Mutating a nanobody against a DUF86 domain-containing protein

The target, a DUF86 domain-containing protein from Cyanobacteriota: MPRDLTAYLQDILDASAAIADVMRGVSIEDYRNTRSIRSSVEREFIIIGAALRRIGDLDARLFASISNSRAIVDFRNLLAHDYGAIDDDSVFGIVYSDLIVLQAEVAELLQKLTSAN

The starting nanobody, numbered sequentially rather than by an antibody scheme: EVQLVESGGGLVQAGGFLRLSCELRGSTLGLYYMAWFRQAPGKEREFVAGMGYTTKYSEFVKGRFTISRDNAKSTVYLQMSSLKPEDTAIYFCARRILFIKGHSEELYDYWGRGTQVTVSS

Co-folded model of the target and the binder:
């Protein structure tokens, strides 16, 4: 098992936790109106997408097993290149839905890899 | 490889019904915005309907067409009713990332080959 794989999984967990912290108590109205919150969330998604891309480079099967991994990498590419208006409502939605799924899947994978089974 | 495969086109009389299907192969519907476009002979390709977290319809089809999806089958549908000769076109399925705004053709990264819909008067 490559050493870097577990590091990338940990990066995803850390970034996901940072999003959860920033978004605690934040309404859709707050999100729309607060640039500092949006910038923080977007930055963490860049970290998540970059880590997922690296996981894909190291282990394509593992990458494919992570829900929405390709779509999140695509989102990171959008954020990094500023190719259009970001849909803030969609970003807000993913935080309270698909990000929770990602956290659970990545935590389980990391536990399995570090238990040396 | 990601591929979009449309089906369900055909010839129908005005006032009739058709249901188009678009299967996304090589990916899940996931965090993608799925859309239908159409192109009549000699005209520019135009947005018809799209679906992400919300749905959107062009003014020309609002109330007559319904977009829906089946995540388990990775398939998007366009239910067309009260068809008019003006709806005659090749209908294309397209995919883009959920997190952007707009319906310009360049925003979509994958396109189907299209399915012909012909509405006779």
């Amino acid at each position: 098992m490559p050493r870097d794989l577990t590091a990338y999984l940990q990066d995803i967990l850390d970034a996901s936790a940072a999003i959860a912290d920033v978004m605690r108590g934040v309404s859709i109205e707050d999100y729309r109106n607060t640039r500092s919150i949006r910038s923080s969330v977007e930055r963490e998604f860049i970290i998540i997408g970059a880590a997922l891309r690296r996981i894909g480079d190291l282990d394509a099967r593992l990458f494919a097993s992570i829900s929405n991994s390709r779509a999140i990498v695509d989102f990171r590419n959008l954020l990094a290149h500023d190719y259009g208006a970001i849909d803030d409502d969609s970003v807000f939605g993913i935080v309270y839905s698909d990000l929770i799924v990602l956290q659970a899947e990545v935590a389980e994978l990391l536990q399995k890899l570090t238990s040396a089974n | 490889e990601v591929q979009l495969v449309e089906s369900g086109g055909g010839l129908v009389q005005a006032g009739g019904f058709l249901r188009l299907s678009c299967e996304l192969r090589g990916s899940t519907l996931g965090l993608y915005y799925m859309a239908w476009f159409r192109q009549a002979p000699g005209k520019e390709r135009e947005f018809v309907a799209g679906m992400g977290y919300t749905t959107k319809y062009s003014e020309f089809v609002k109330g007559r067409f319904t977009i829906s999806r089946d995540n388990a089958k990775s398939t998007v549908y366009l239910q067309m009713s009260s068809l008019k000769p003006e709806d005659t076109a090749i209908y294309f399925c397209a995919r883009r990332i959920l997190f952007i705004k707009g319906h310009s053709e360049e925003l979509y990264d994958y396109w189907g080959r299209g399915t012909q819909v012909t509405v006779s008067s």

All structures and binding outcomes here are computed predictions, and none has been measured.

1. The first candidate applies Y32R+I100K+K101Y to the starting nanobody, which is the parent until a candidate improves on it. In CDR1, Y32 touches target A71 and hydrogen-bonds to target D74. In CDR3, I100 rests on target L78, while K101 lies against target D87 and makes a backbone hydrogen bond with target A85. Predicted binding is weaker. No reliable bound structure emerges, so the new contacts are unknown, and the loss cannot be assigned to any one mutation.

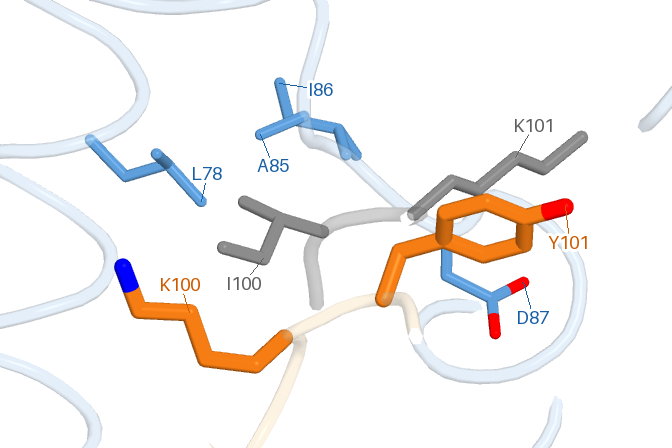
K101Y and I100K near target L78, A85, I86 and D87, with old side chains in gray, new ones in orange and target residues in blue. Only one of the repeated predictions is pictured each time, with dashes for its possible hydrogen bonds; the text counts only contacts that most of the models share.

2. Y53F removes the hydroxyl from a CDR2 tyrosine that touches target S90 and G93 and hydrogen-bonds to target D98. The mutation is predicted to be harmless, though no improvement, and the parent stays. Phenylalanine keeps the S90 and G93 contacts and adds target I94. Either the lost hydrogen bond is worth little or the extra nonpolar contact makes up for it.

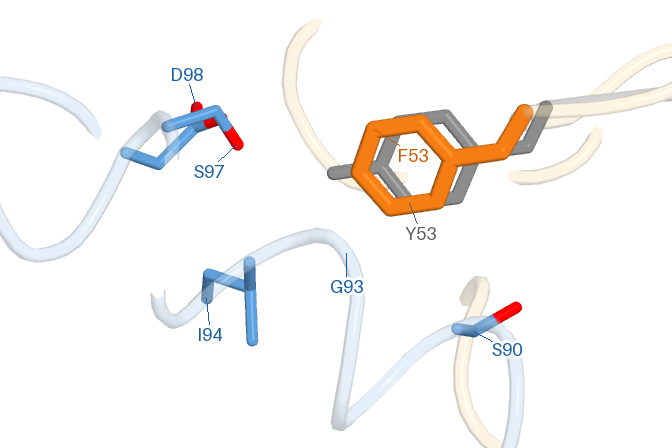
Y53F with target S90, G93, I94, S97 and D98.

3. I100P puts proline in place of the isoleucine that rests on target L78. Predicted affinity is lower, and the model cannot place the nanobody with confidence. Proline offers less nonpolar reach and restricts the backbone, which may matter here because both neighbors, binder F99 and K101, make backbone hydrogen bonds to the target.

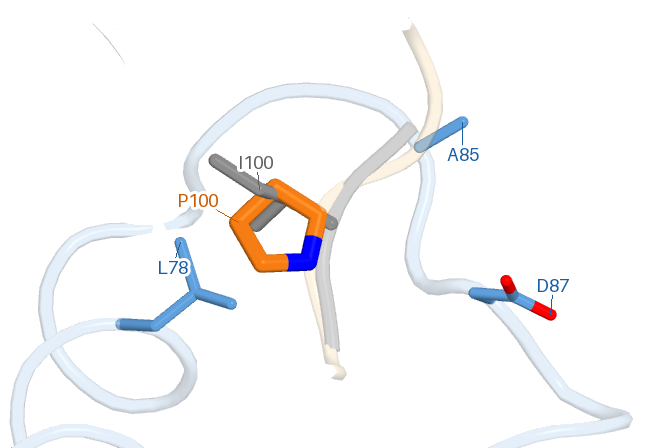
I100P with target L78, A85 and D87.

4. Next comes Y32L+I97N+F99W. Y32 bonds to target D74, and I97 touches target A71, D74 and F75. F99 sits among target F75, S90, V91 and I94, with its backbone bonded to target D87. The combination is predicted to be harmful and yields no dependable pose. Removing a hydroxyl, putting a polar amide on a greasy patch and enlarging a tightly surrounded ring are all plausible causes, which this candidate cannot separate.

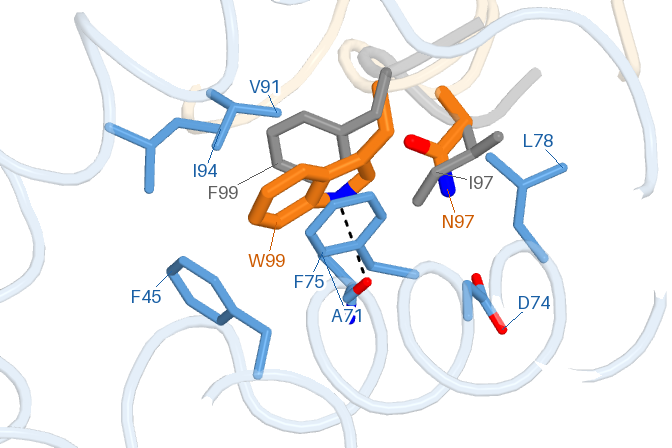
F99W and I97N with target F45, A71, D74, F75, L78, V91 and I94.

5. I97M swaps the branched side chain against target A71, D74 and F75 for a longer, more flexible one. Predicted binding is about the same, so the parent stands. Methionine keeps D74 and reaches target L78 but gives up A71 and F75. A close approach between like charges, binder D109 and target D74, also disappears. These gains and losses may simply cancel.

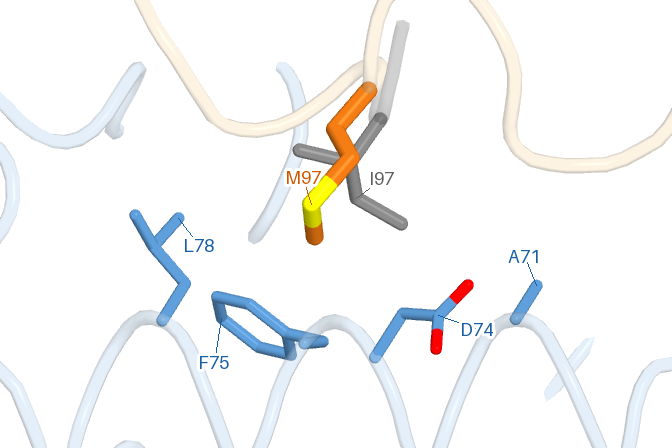
I97M with target A71, D74, F75 and L78.

6. T28S trims a methyl group from a CDR1 residue that only grazes target N68. Predicted affinity hardly moves, and the mutation is not kept. Serine brushes N68 just as lightly, as might be expected at the rim of an interface.

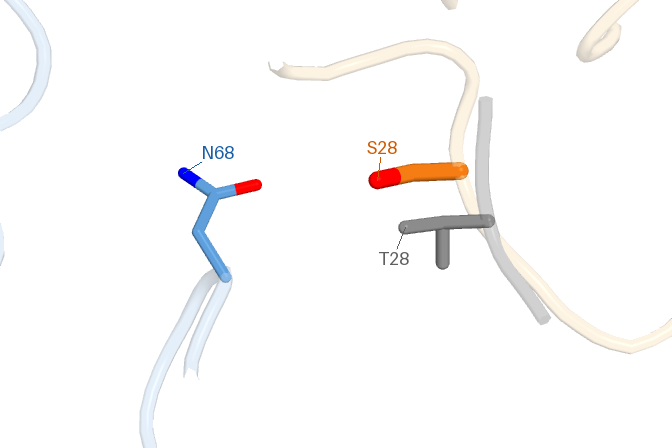
T28S with target N68.

7. L98I changes the branching of a CDR3 side chain that leans on target S90. It is predicted to be helpful, and this candidate becomes the parent. The packing against S90 gives way to a hydrogen bond with that residue, made through the backbone. Isoleucine branches closer to the main chain than leucine does and favors extended conformations, so it may help by shaping the loop.

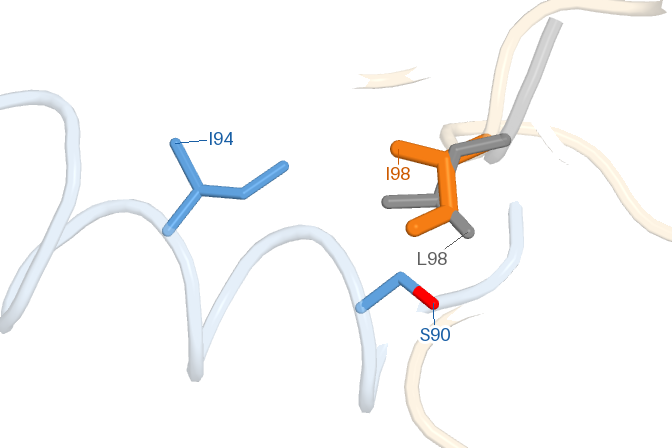
L98I with target S90 and I94.

8. G30P replaces a CDR1 glycine that has only a glancing contact with target N68. This is predicted to weaken binding. Proline still just skims N68, and binder Y53 and I98 pick up contacts with target G93 and S90, respectively. However, binder Y32 loses a hydrogen bond that it makes in the current parent to the backbone of target A71. The rigid proline probably shifts CDR1 enough to disturb that tyrosine.

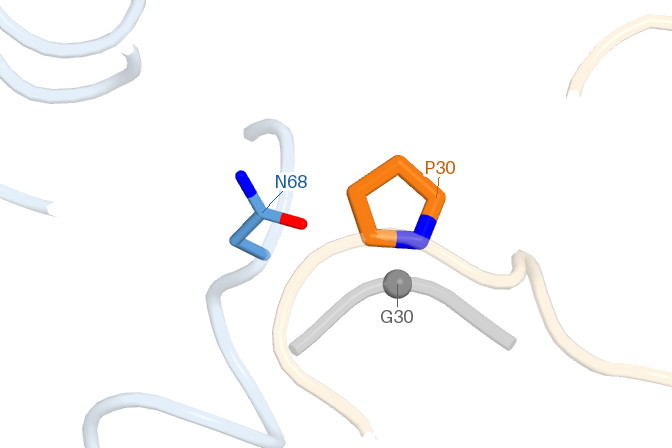
G30P with target N68.

9. G30Y+Y32V+L107W alters both CDR1 and CDR3. G30 and L107 are peripheral, grazing target N68 and Y83, respectively, while Y32 hydrogen-bonds to target D74 and the A71 backbone. Predicted binding is much weaker, with no trustworthy structure to inspect. Valine cannot make the tyrosine's side-chain hydrogen bonds, although the added aromatic rings could also be responsible.

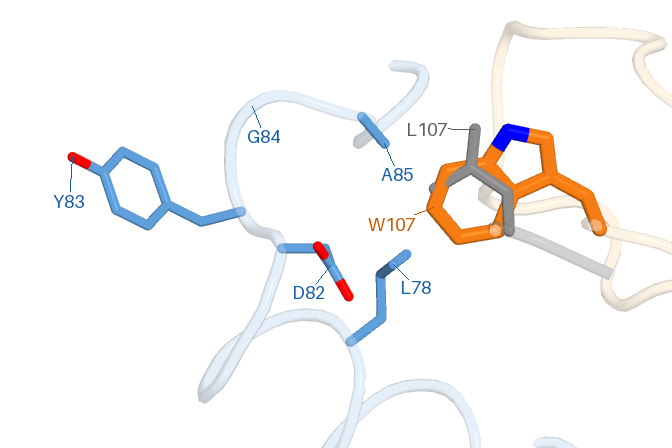
L107W with target L78, D82, Y83, G84 and A85.

10. Y53I replaces the CDR2 tyrosine, which in this parent touches target S90 and I94 and bonds to target D98. Predicted affinity is essentially unchanged, and the parent is retained. Isoleucine contacts only S90. Together with Y53F, this suggests that neither the ring nor its bond to D98 is essential.

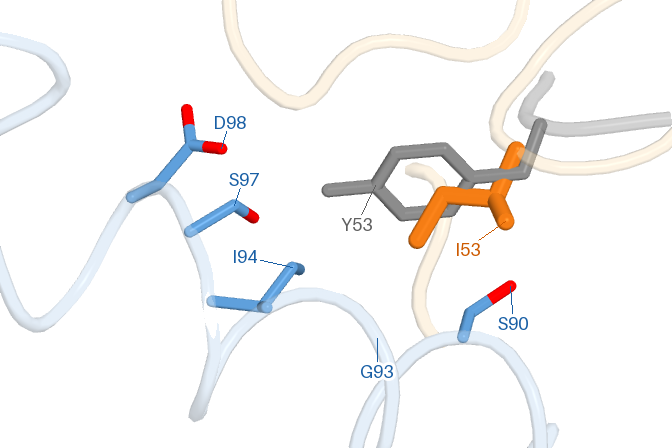
Y53I with target S90, G93, I94, S97 and D98.

11. Y53R puts a long, positively charged side chain at the same position, by target S90, I94 and D98. Predicted binding is much stronger, and the candidate takes over as parent. Arginine lies against target S90 and G93, while binder I98 loses its hydrogen bond to S90. These contacts do not explain so large a gain. Attraction to the nearby acidic target residues D89 and D98 is possible, but no salt bridge to either appears.

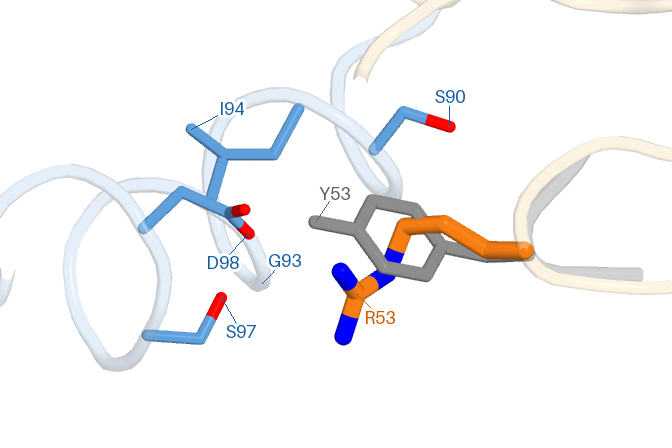
Y53R with target S90, G93, I94, S97 and D98.

12. T54S shortens a CDR2 residue that has no consistent contact with the target. It is predicted to be neutral and is left behind. Serine stays out of contact too. Binder R53 gains a hydrogen bond to target S97 and binder K101 loses its packing against target A85, with no apparent net effect.

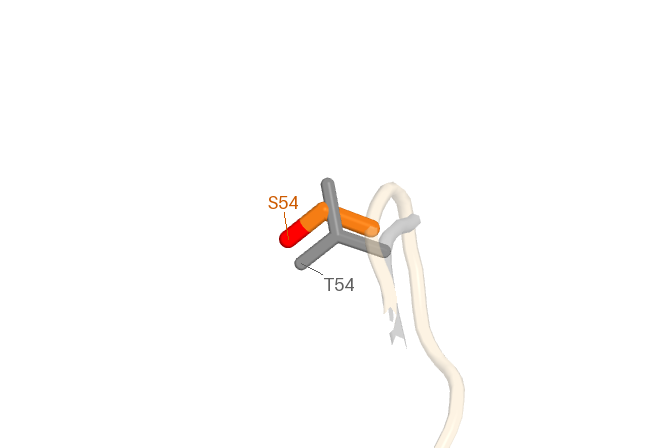
T54S, with no target residue close enough to be drawn.

13. In T54S+I97L+L107A, only I97 starts in steady contact, now with target D74, F75 and L78. The set is predicted to be harmless, without displacing the parent. Leucine keeps those partners and adds target A71, while S54 and A107 remain off the interface. Binder L31 also gains A71, binder I98 regains its bond to target S90, and binder F99 touches S90. Extra contacts evidently need not raise predicted affinity.

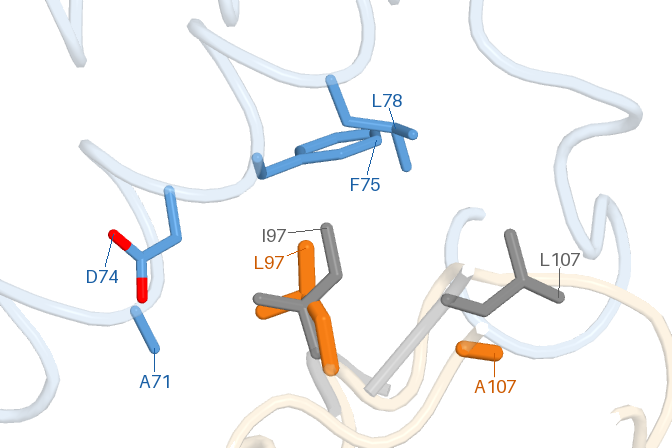
I97L and L107A with target A71, D74, F75 and L78.

14. L31I+I97L+I98L exchanges leucines and isoleucines, undoing L98I along the way. L31 touches target N68, I94 and D98, I97 touches target D74, F75 and L78, and I98 has only faint contact with target D87, S90 and I94. Predicted affinity is far lower. I31 loses I94 but gains target A71 and a backbone hydrogen bond to N68. L97 adds A71, and L98 both touches and bonds to S90. Little in these contacts accounts for the drop. Since I97L was tolerated in candidate 13, suspicion falls on L31I and the reversal at position 98, though neither is isolated here.

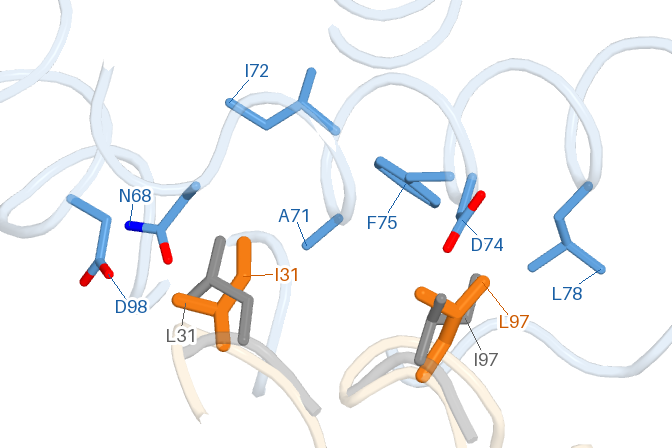
L31I and I97L with target N68, A71, I72, D74, F75, L78 and D98.

15. R95M+I97V+F99I reworks CDR3. In the parent, R95 forms a salt bridge with target D74, I97 touches target D74, F75 and L78, and F99 contacts target F75 and I94 while its backbone bonds to target D87. The trio is predicted to strengthen binding and becomes the new parent. M95 has no steady target contact, and V97 keeps only D74 and F75. I99 retains the backbone bond and nestles among target F75, L78, L79 and V91. Binder Y110 now touches and hydrogen-bonds to D74, and binder L31 reaches F75. The smaller side chains may let the loop fit the hydrophobic patch more closely, but the credit belongs to the set.

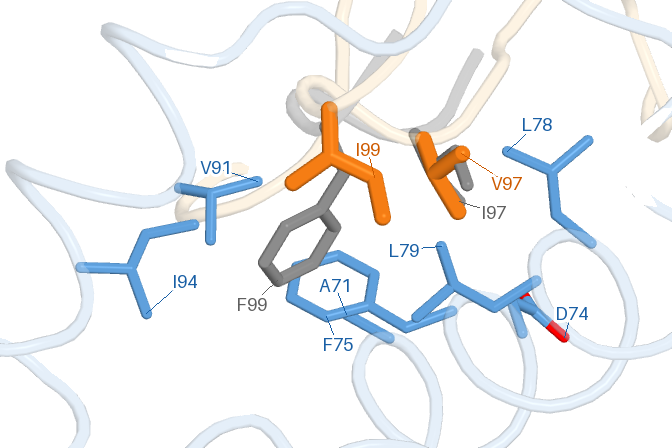
F99I and I97V with target A71, D74, F75, L78, L79, V91 and I94.

16. V97L enlarges the valine that sits against target D74 and F75. Predicted binding is far weaker. Leucine adds target A71 and L78, and binder R53 trades its S90 contact for a salt bridge with target D98, but binder I99 loses target L79 and picks up S90. Leucine was tolerated here alongside F99, so the likely problem depends on its neighbors: in the reworked loop, it may push I99 out of its snug position.

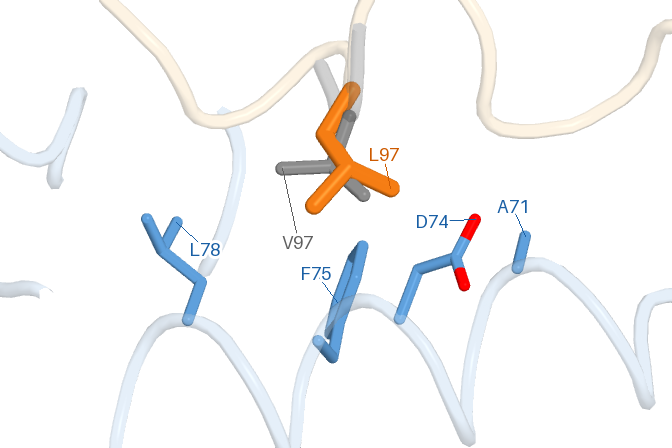
V97L with target A71, D74, F75 and L78.

17. Y32R, this time alone, replaces the tyrosine that rests on target A71 and hydrogen-bonds to its backbone and to target D74. The mutation is predicted to be very harmful, and no convincing pose is found. Arginine could in principle pair with D74, but it apparently cannot substitute for a flat ring holding a hydroxyl in place. This fits the losses in candidates 1, 4 and 9, which all removed Y32 among other changes.

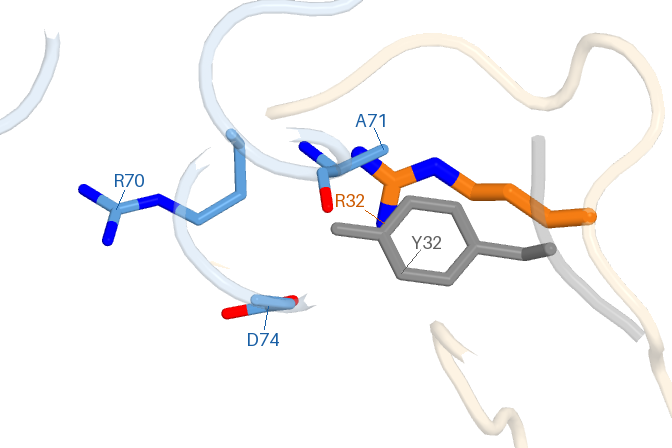
Y32R with target R70, A71 and D74, the variant laid onto the earlier design's pose.

18. R53T shortens the arginine, which now lies against target D89 and S90. Predicted affinity stays about level, and the parent keeps its arginine. Threonine only brushes S90. That is surprising after candidate 11, and the contacts offer no explanation. The reworked CDR3 may have made the nanobody less dependent on this position.

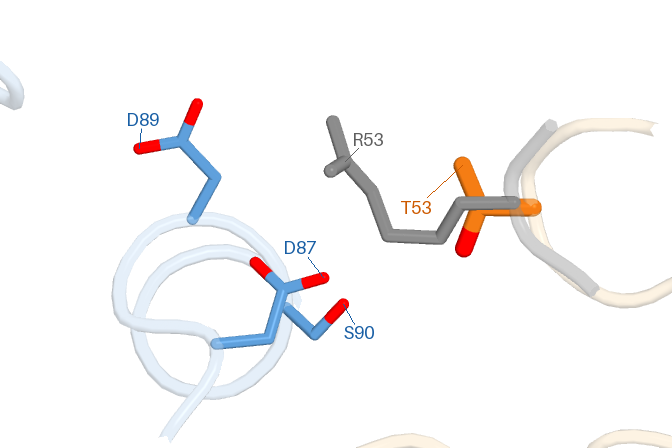
R53T with target D87, D89 and S90.

The best design overall is candidate 15, which carries Y53R+R95M+I97V+L98I+F99I. Its predicted binding is much stronger than that of the starting nanobody, and its interface is modelled with confidence.

Its sequence: EVQLVESGGGLVQAGGFLRLSCELRGSTLGLYYMAWFRQAPGKEREFVAGMGRTTKYSEFVKGRFTISRDNAKSTVYLQMSSLKPEDTAIYFCAMRVIIIKGHSEELYDYWGRGTQVTVSS

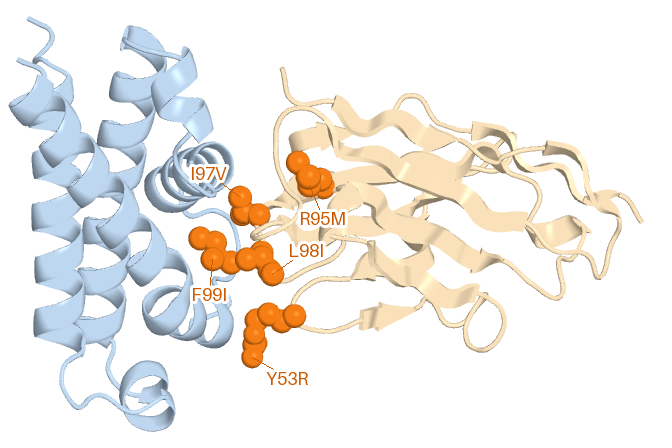
The final complex, with the target in pale blue, the binder in pale orange and side chains that differ from the start as orange spheres.

The predictions favor a binder that covers the target's hydrophobic helical patch with well-fitted aliphatic side chains. Binder V97 and I99 do this together, meeting at target F75, with I99 extending to target L78, L79 and V91. Binder I100 also covers L78, and isoleucine is preferred to leucine at binder position 98. Backbone hydrogen bonds from binder I99 and K101 to the target loop at D87 and A85 hold the edge of this patch.

In CDR1, the predictions favor keeping Y32 for its hydrogen bonds to target A71 and D74, and L31 for its reach from target N68 to I94. Binder Y110 gives D74 another partner, and the salt bridge from binder position 95 appears dispensable in the reworked loop. Position 53 accepts varied side chains, with arginine bringing a large predicted gain in one setting, and positions 28 and 54 tolerate serine. The changes to avoid are replacing Y32, placing proline at 30 or 100, and enlarging V97 to leucine once I99 is in place.